# Fitting a Helical Minibinder to an ArsR/SmtB Transcription Factor

A surface that mixes aromatic rings with arginines poses a double problem: a partner must cover the nonpolar patches while compensating the charges it shields from water. The target here, an ArsR/SmtB family transcription factor from Rhodanobacter, presented such a surface to a 94-residue minibinder.

Target sequence: MEESAAFSATAALLGDASRAAMLLALLDGKAYTANELARAADITPPTASFHLDKMLKAGLLALVRQGRYRYFRLAGPDVARTLESILSLQHAPLPRQIVSSCPPRLREARTCFDHIAGALGVRIYRAITSRGWTTHTDAQFAITPAATDFLGELGIPRDMLPVKSTPCLDWSEREFHFSGDFGRLLLQAMLSKRWVLGGKSRQLTMTEAGQRRLAAWEI

Starting binder: SEEEARQLASGFYNGFDDALYEAKNNGGAVEDYFLDARNSFESPFEKELFEAAIAKAKEVRKSIKKMSEDEIDEVMDEFQEILEELLEKYKAEQ

All structures and all effects of sequence changes were computed, not measured.

Initially, binder helix 1 ran across target Y69, F113 and W171, helix 2 lay beside target R68, and helix 4 reached target R105, F113 and R202. Each step applied one or two swaps to the running best. Residues belong to the binder unless labelled as the target's.

## 1. M76L+L83I

M76L+L83I was expected to weaken binding and was discarded. Both helix 4 positions kept their partners, 76 against target R202 and 83 against target F113, but nearby L87 lost contact with that ring. Altered side-chain shape may have disturbed the fit, though neither swap was tested alone.

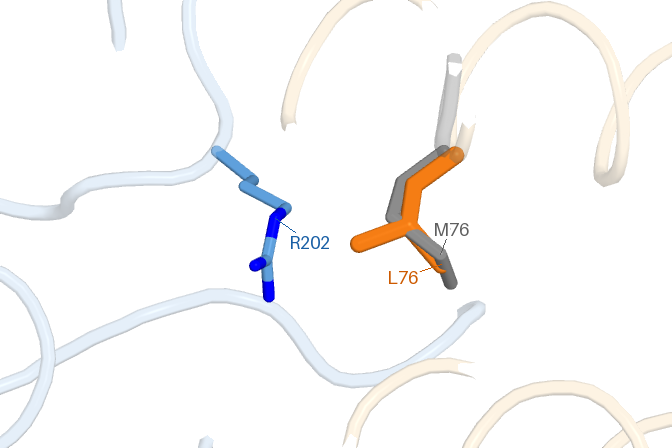
M76L beside target R202, with the old side chain gray, the new one orange and the target blue. Here and below, any dashes link polar atoms that lie close in one sampled model; only those that persist from model to model count as bonds in the text.

## 2. A9Y+D18I

With A9Y+D18I introduced into helix 1, predicted affinity fell sharply, and the starting design stood. Y9 still met target F113, but R6 no longer did. I18 lay against target Y69 and W171 without the aspartate's hydrogen bond to target Y71. E3 and Q7 also lost polar contacts, suggesting that the bulky tyrosine may have crowded their end of the helix.

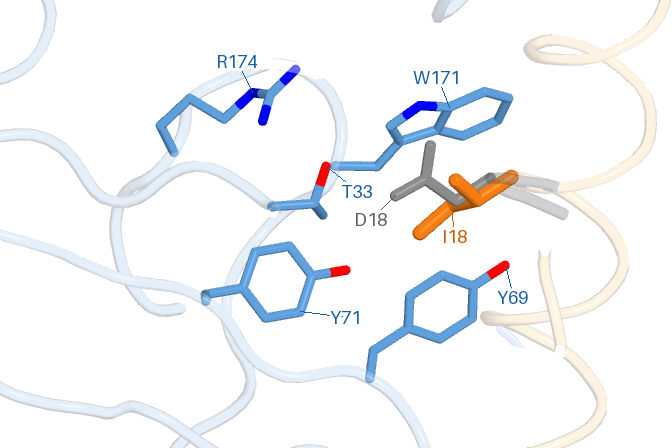
D18I among target T33, Y69, Y71, W171 and R174.

## 3. N26Y+Y33F

When introduced into this binder, N26Y+Y33F improved predicted binding and became the running best. In helix 1, Y26 rested against target R39, which the asparagine had only grazed. In helix 2, position 33 exchanged a backbone hydrogen bond to target Y69 for packing against it. Aromatic rings pair well with both arginine and tyrosine, so either swap could have contributed.

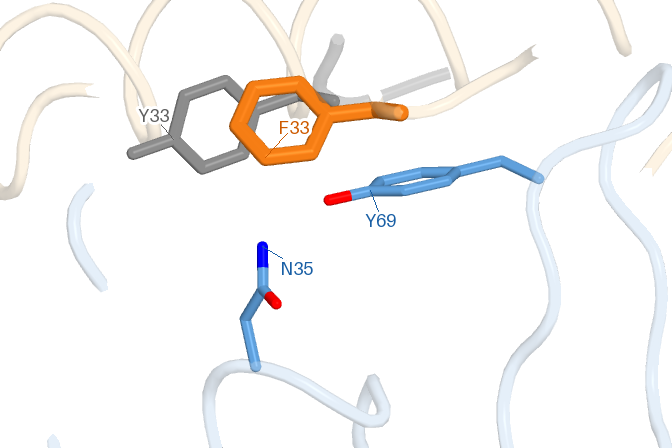
Y33F beside target N35 and Y69.

## 4. D36E

For D36E, the computed verdict on binding was neutral, and the swap was not kept. In the running best, this helix 2 aspartate had no consistent partner. The longer glutamate formed a salt bridge with target R70, perhaps too accessible to water to add much.

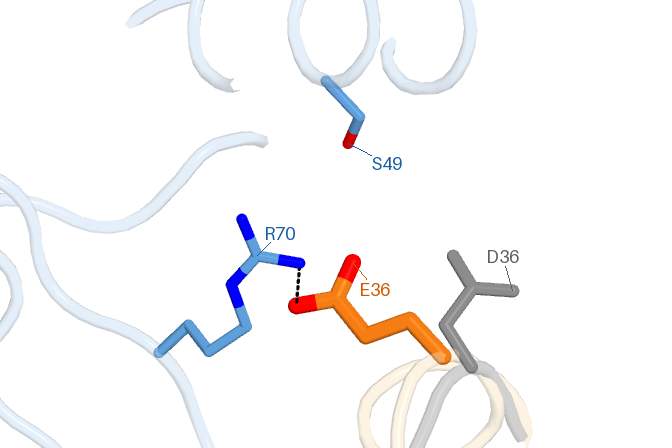
D36E near target S49 and R70.

## 5. E22I

E22I weakened predicted binding and was dropped. The helix 1 glutamate had hydrogen-bonded to target N35 and paired with target R39, whereas isoleucine merely brushed target Y69 and S101. Leaving that polar patch unengaged probably explained the cost.

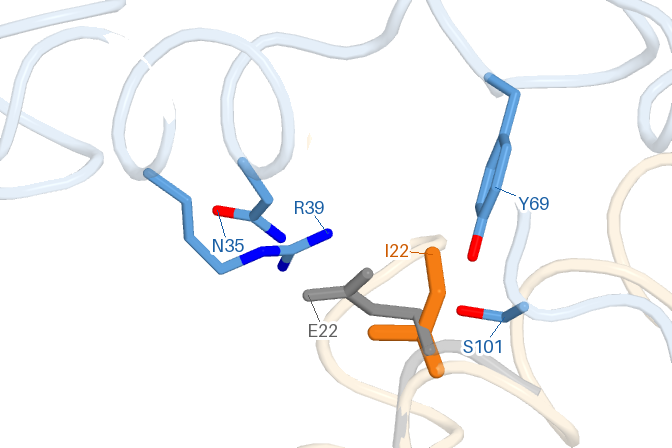
E22I with target N35, R39, Y69 and S101.

## 6. Q7V+F12K

Following Q7V+F12K, the modelled complex was far less stable, and the pair was rejected. In helix 1, Q7 had hydrogen-bonded to target S179, and F12 had covered target G67 and R68. The variant could not be placed reliably, so its contacts were unknown. Valine's lack of a polar side chain and lysine's charge beside an arginine were both plausible causes.

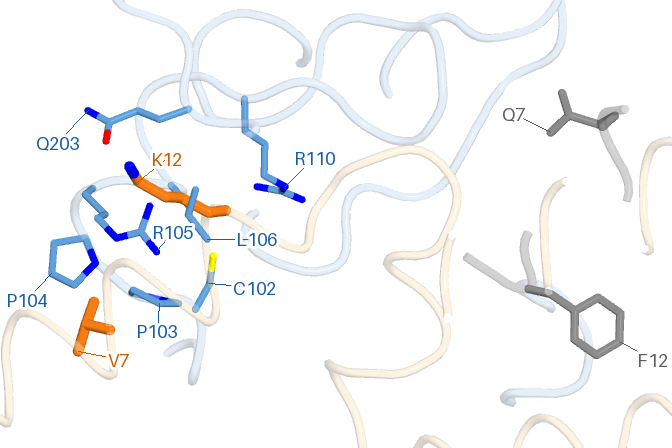
The Q7V+F12K variant laid onto the earlier design's pose, with target residues including P103, R105 and R110.

## 7. D18G

D18G was expected to improve binding and joined the running best. The aspartate had touched target Y69, Y71 and W171 and formed a salt bridge with target R174; glycine scarcely reached target W171. Meanwhile, D17 gained a salt bridge with target R110, and the G15 backbone a hydrogen bond to target Y69. Holding a carboxylate among aromatic rings may have cost more in lost hydration than its contacts repaid.

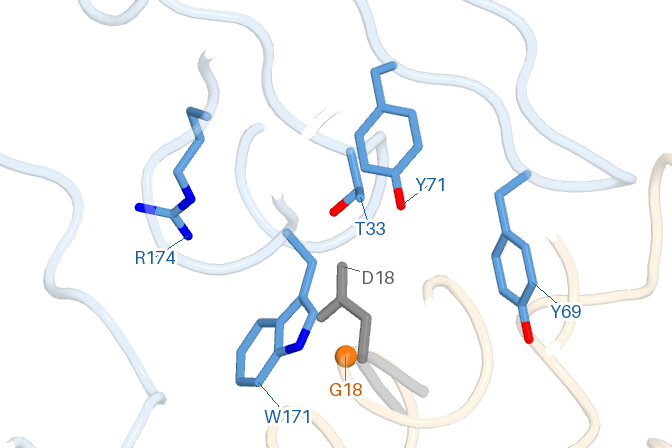
D18G among target T33, Y69, Y71, W171 and R174.

## 8. A19S+F41A

With A19S+F41A introduced, predicted affinity held steady, and neither swap was retained. In helix 1, S19 hydrogen-bonded to target Y69, where alanine had simply packed. Loop position 41 largely released target R68, which gained a salt bridge with E42. These exchanges may have balanced out.

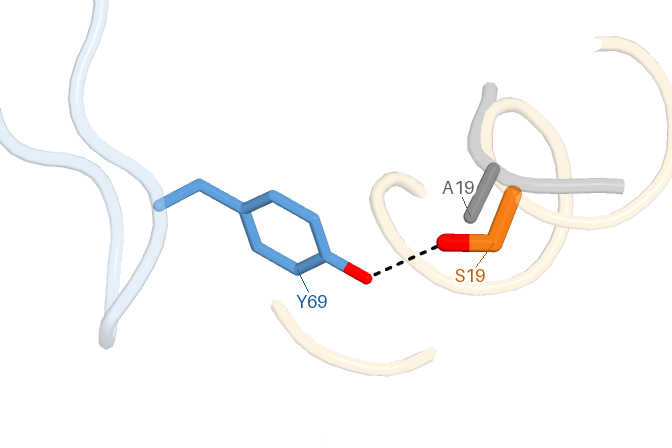
A19S beside target Y69.

## 9. G11I+E22Y

When introduced into helix 1, G11I+E22Y had no clear effect on predicted binding and was set aside. I11 lay against target Q66 and Y69, where glycine had offered little. Y22 gave up the salt bridge with target R39 but hydrogen-bonded to the backbone of target N35 and leaned on target E36. New contacts at either position possibly offset the loss.

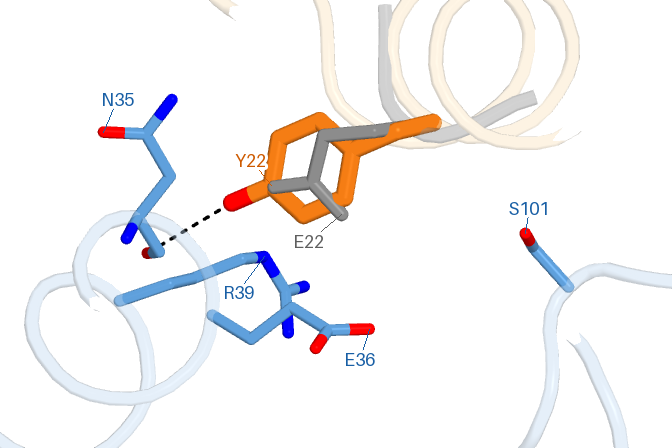
E22Y with target N35, E36, R39 and S101.

## 10. D17I+Y26M

For D17I+Y26M, the computed verdict was strongly unfavorable, and the running best stood. I17 still touched target W171 but forfeited the hydrogen bond to it and the salt bridges with target R110 and R202. Farther along helix 1, M26 kept contact with target R39, although E22 lost its pairing there. Stranding the arginines around position 17 seemed the likelier cause, but that swap was not isolated.

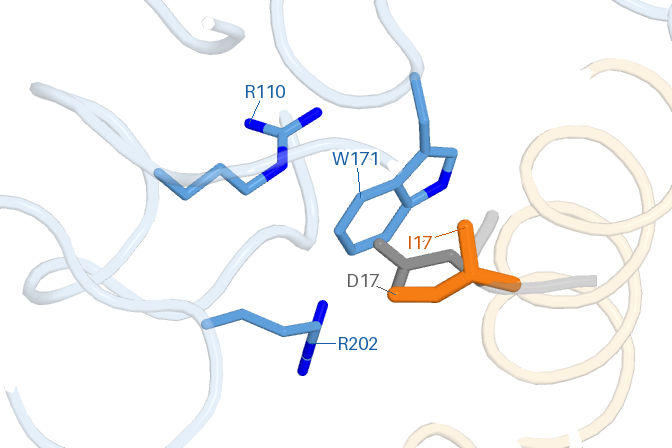
D17I with target R110, W171 and R202.

## 11. F41M

F41M had essentially no effect on predicted binding and was not adopted. Phenylalanine had rested on target R68, while methionine found no lasting contact. Together with step 8, this suggested that the loop's aromatic ring was dispensable.

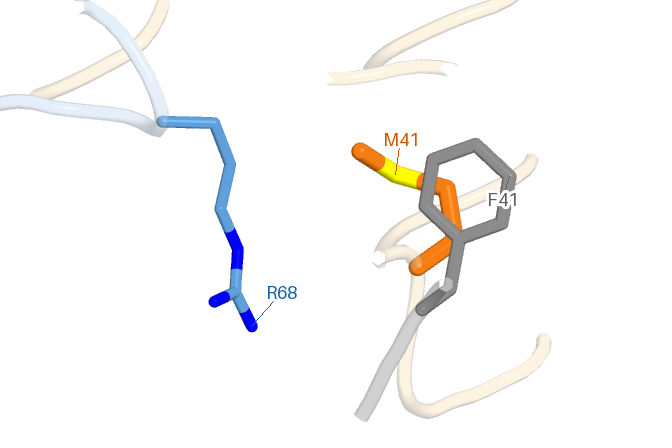
F41M near target R68.

## 12. Y13M+E22L

Following Y13M+E22L, the modelled complex was much less stable, and both helix 1 swaps were dropped. Y13 had spanned target C112 and F113, but methionine reached only the latter. L22 touched target E36 in place of target N35 and R39. That loss echoed step 5, and removing the ring at position 13 may have compounded it.

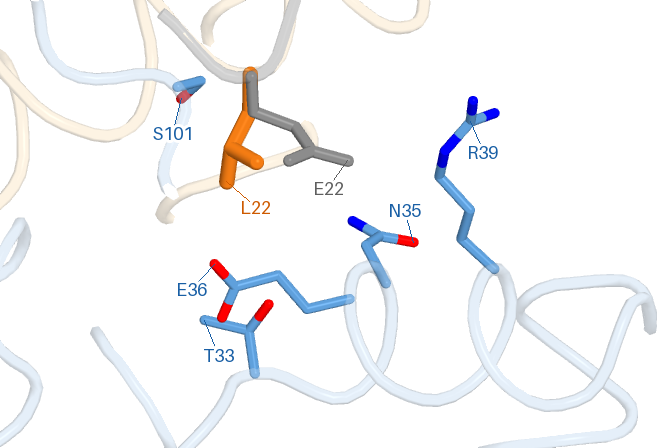
E22L with target T33, N35, E36, R39 and S101.

## 13. G18L+E69D

G18L+E69D was expected to leave binding about as it was, and was not carried forward. L18 settled against target Y69 and W171, while in helix 4 the shorter D69 kept contact with target P103 but lost the salt bridge with target R105. Leucine's apparent acceptance suggested that step 7 owed more to removing charge than to removing bulk, although opposing effects could have cancelled here.

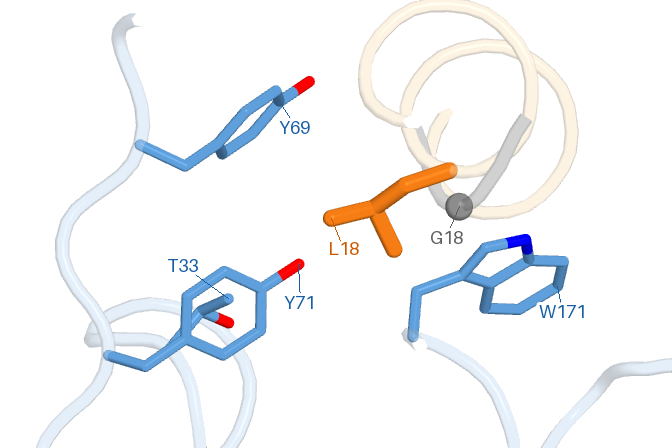
G18L among target T33, Y69, Y71 and W171.

## 14. N14D

With N14D introduced, predicted affinity fell, so asparagine stayed. The aspartate preserved this helix 1 position's packing against target C112, C168 and W171, but hydrogen-bonded to target Q66 instead of the backbone of target L169. An amide can donate a hydrogen bond and a carboxylate cannot, which probably mattered here.

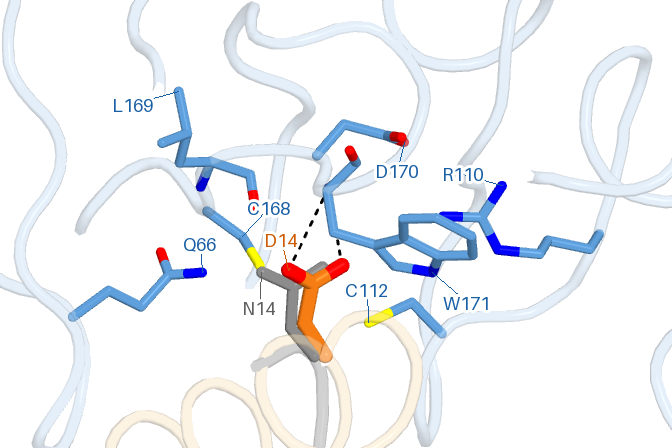
N14D with target residues including Q66, C112, C168, L169 and W171.

## 15. N14M+E46Q

When introduced into the running best, N14M+E46Q impaired predicted binding and was rejected. M14 kept the asparagine's packing and added target D170, yet also lacked the bond to target L169. In helix 3, Q46 lost the glutamate's salt bridge with target R68. Either loss could have contributed, though the first matched step 14.

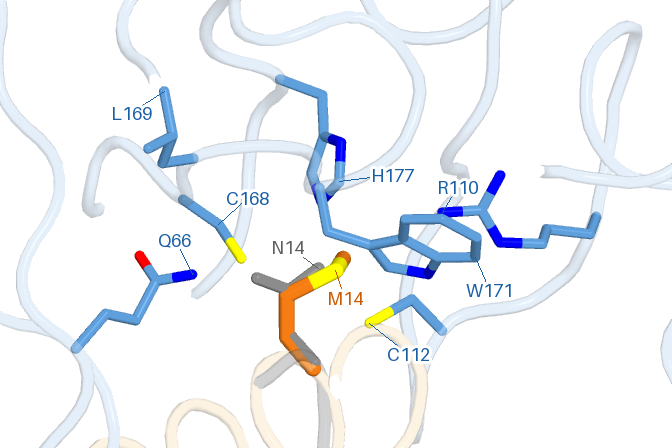
N14M with target residues including C112, C168, L169 and W171.

## What the target asks of a binder

The best design overall carried D18G+N26Y+Y33F. It was predicted to bind better than the starting design, through a confidently modelled interface.

Final binder: SEEEARQLASGFYNGFDGALYEAKNYGGAVEDFFLDARNSFESPFEKELFEAAIAKAKEVRKSIKKMSEDEIDEVMDEFQEILEELLEKYKAEQ

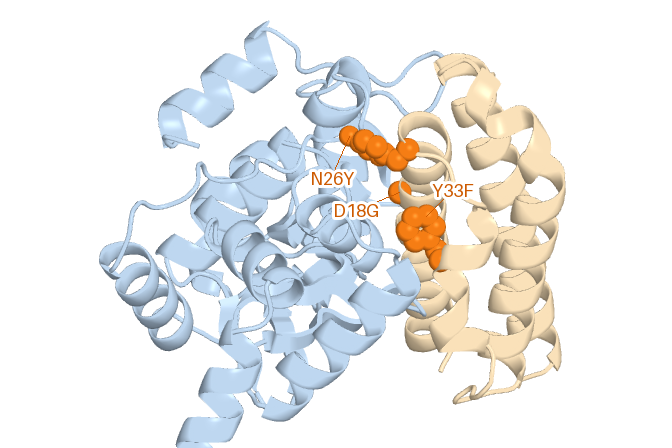
The whole final complex, with the target pale blue, the binder pale orange and the side chains changed by D18G+N26Y+Y33F as orange spheres.

The predictions favored an interface carried by helix 1. Single swaps supported an amide at position 14 for the backbone of target L169, glycine over aspartate at 18, and glutamate over isoleucine at 22, facing target N35 and R39. Within paired swaps, leucine at 18 and tyrosine at 22 appeared tolerable.

Paired swaps also pointed, less certainly, to an acid at 17 for target R110 and R202, glutamine at 7, a small residue at 9, and aromatic rings at 12, 13, 26 and 33, facing target R68, F113, R39 and Y69 respectively. They favored retaining M76 and L83, while positions 36 and 41 were permissive.

Above all, the predictions argued against acids at 14 and 18, and against trading well-placed polar groups for aliphatic side chains. Added contacts alone did not reliably improve predicted binding.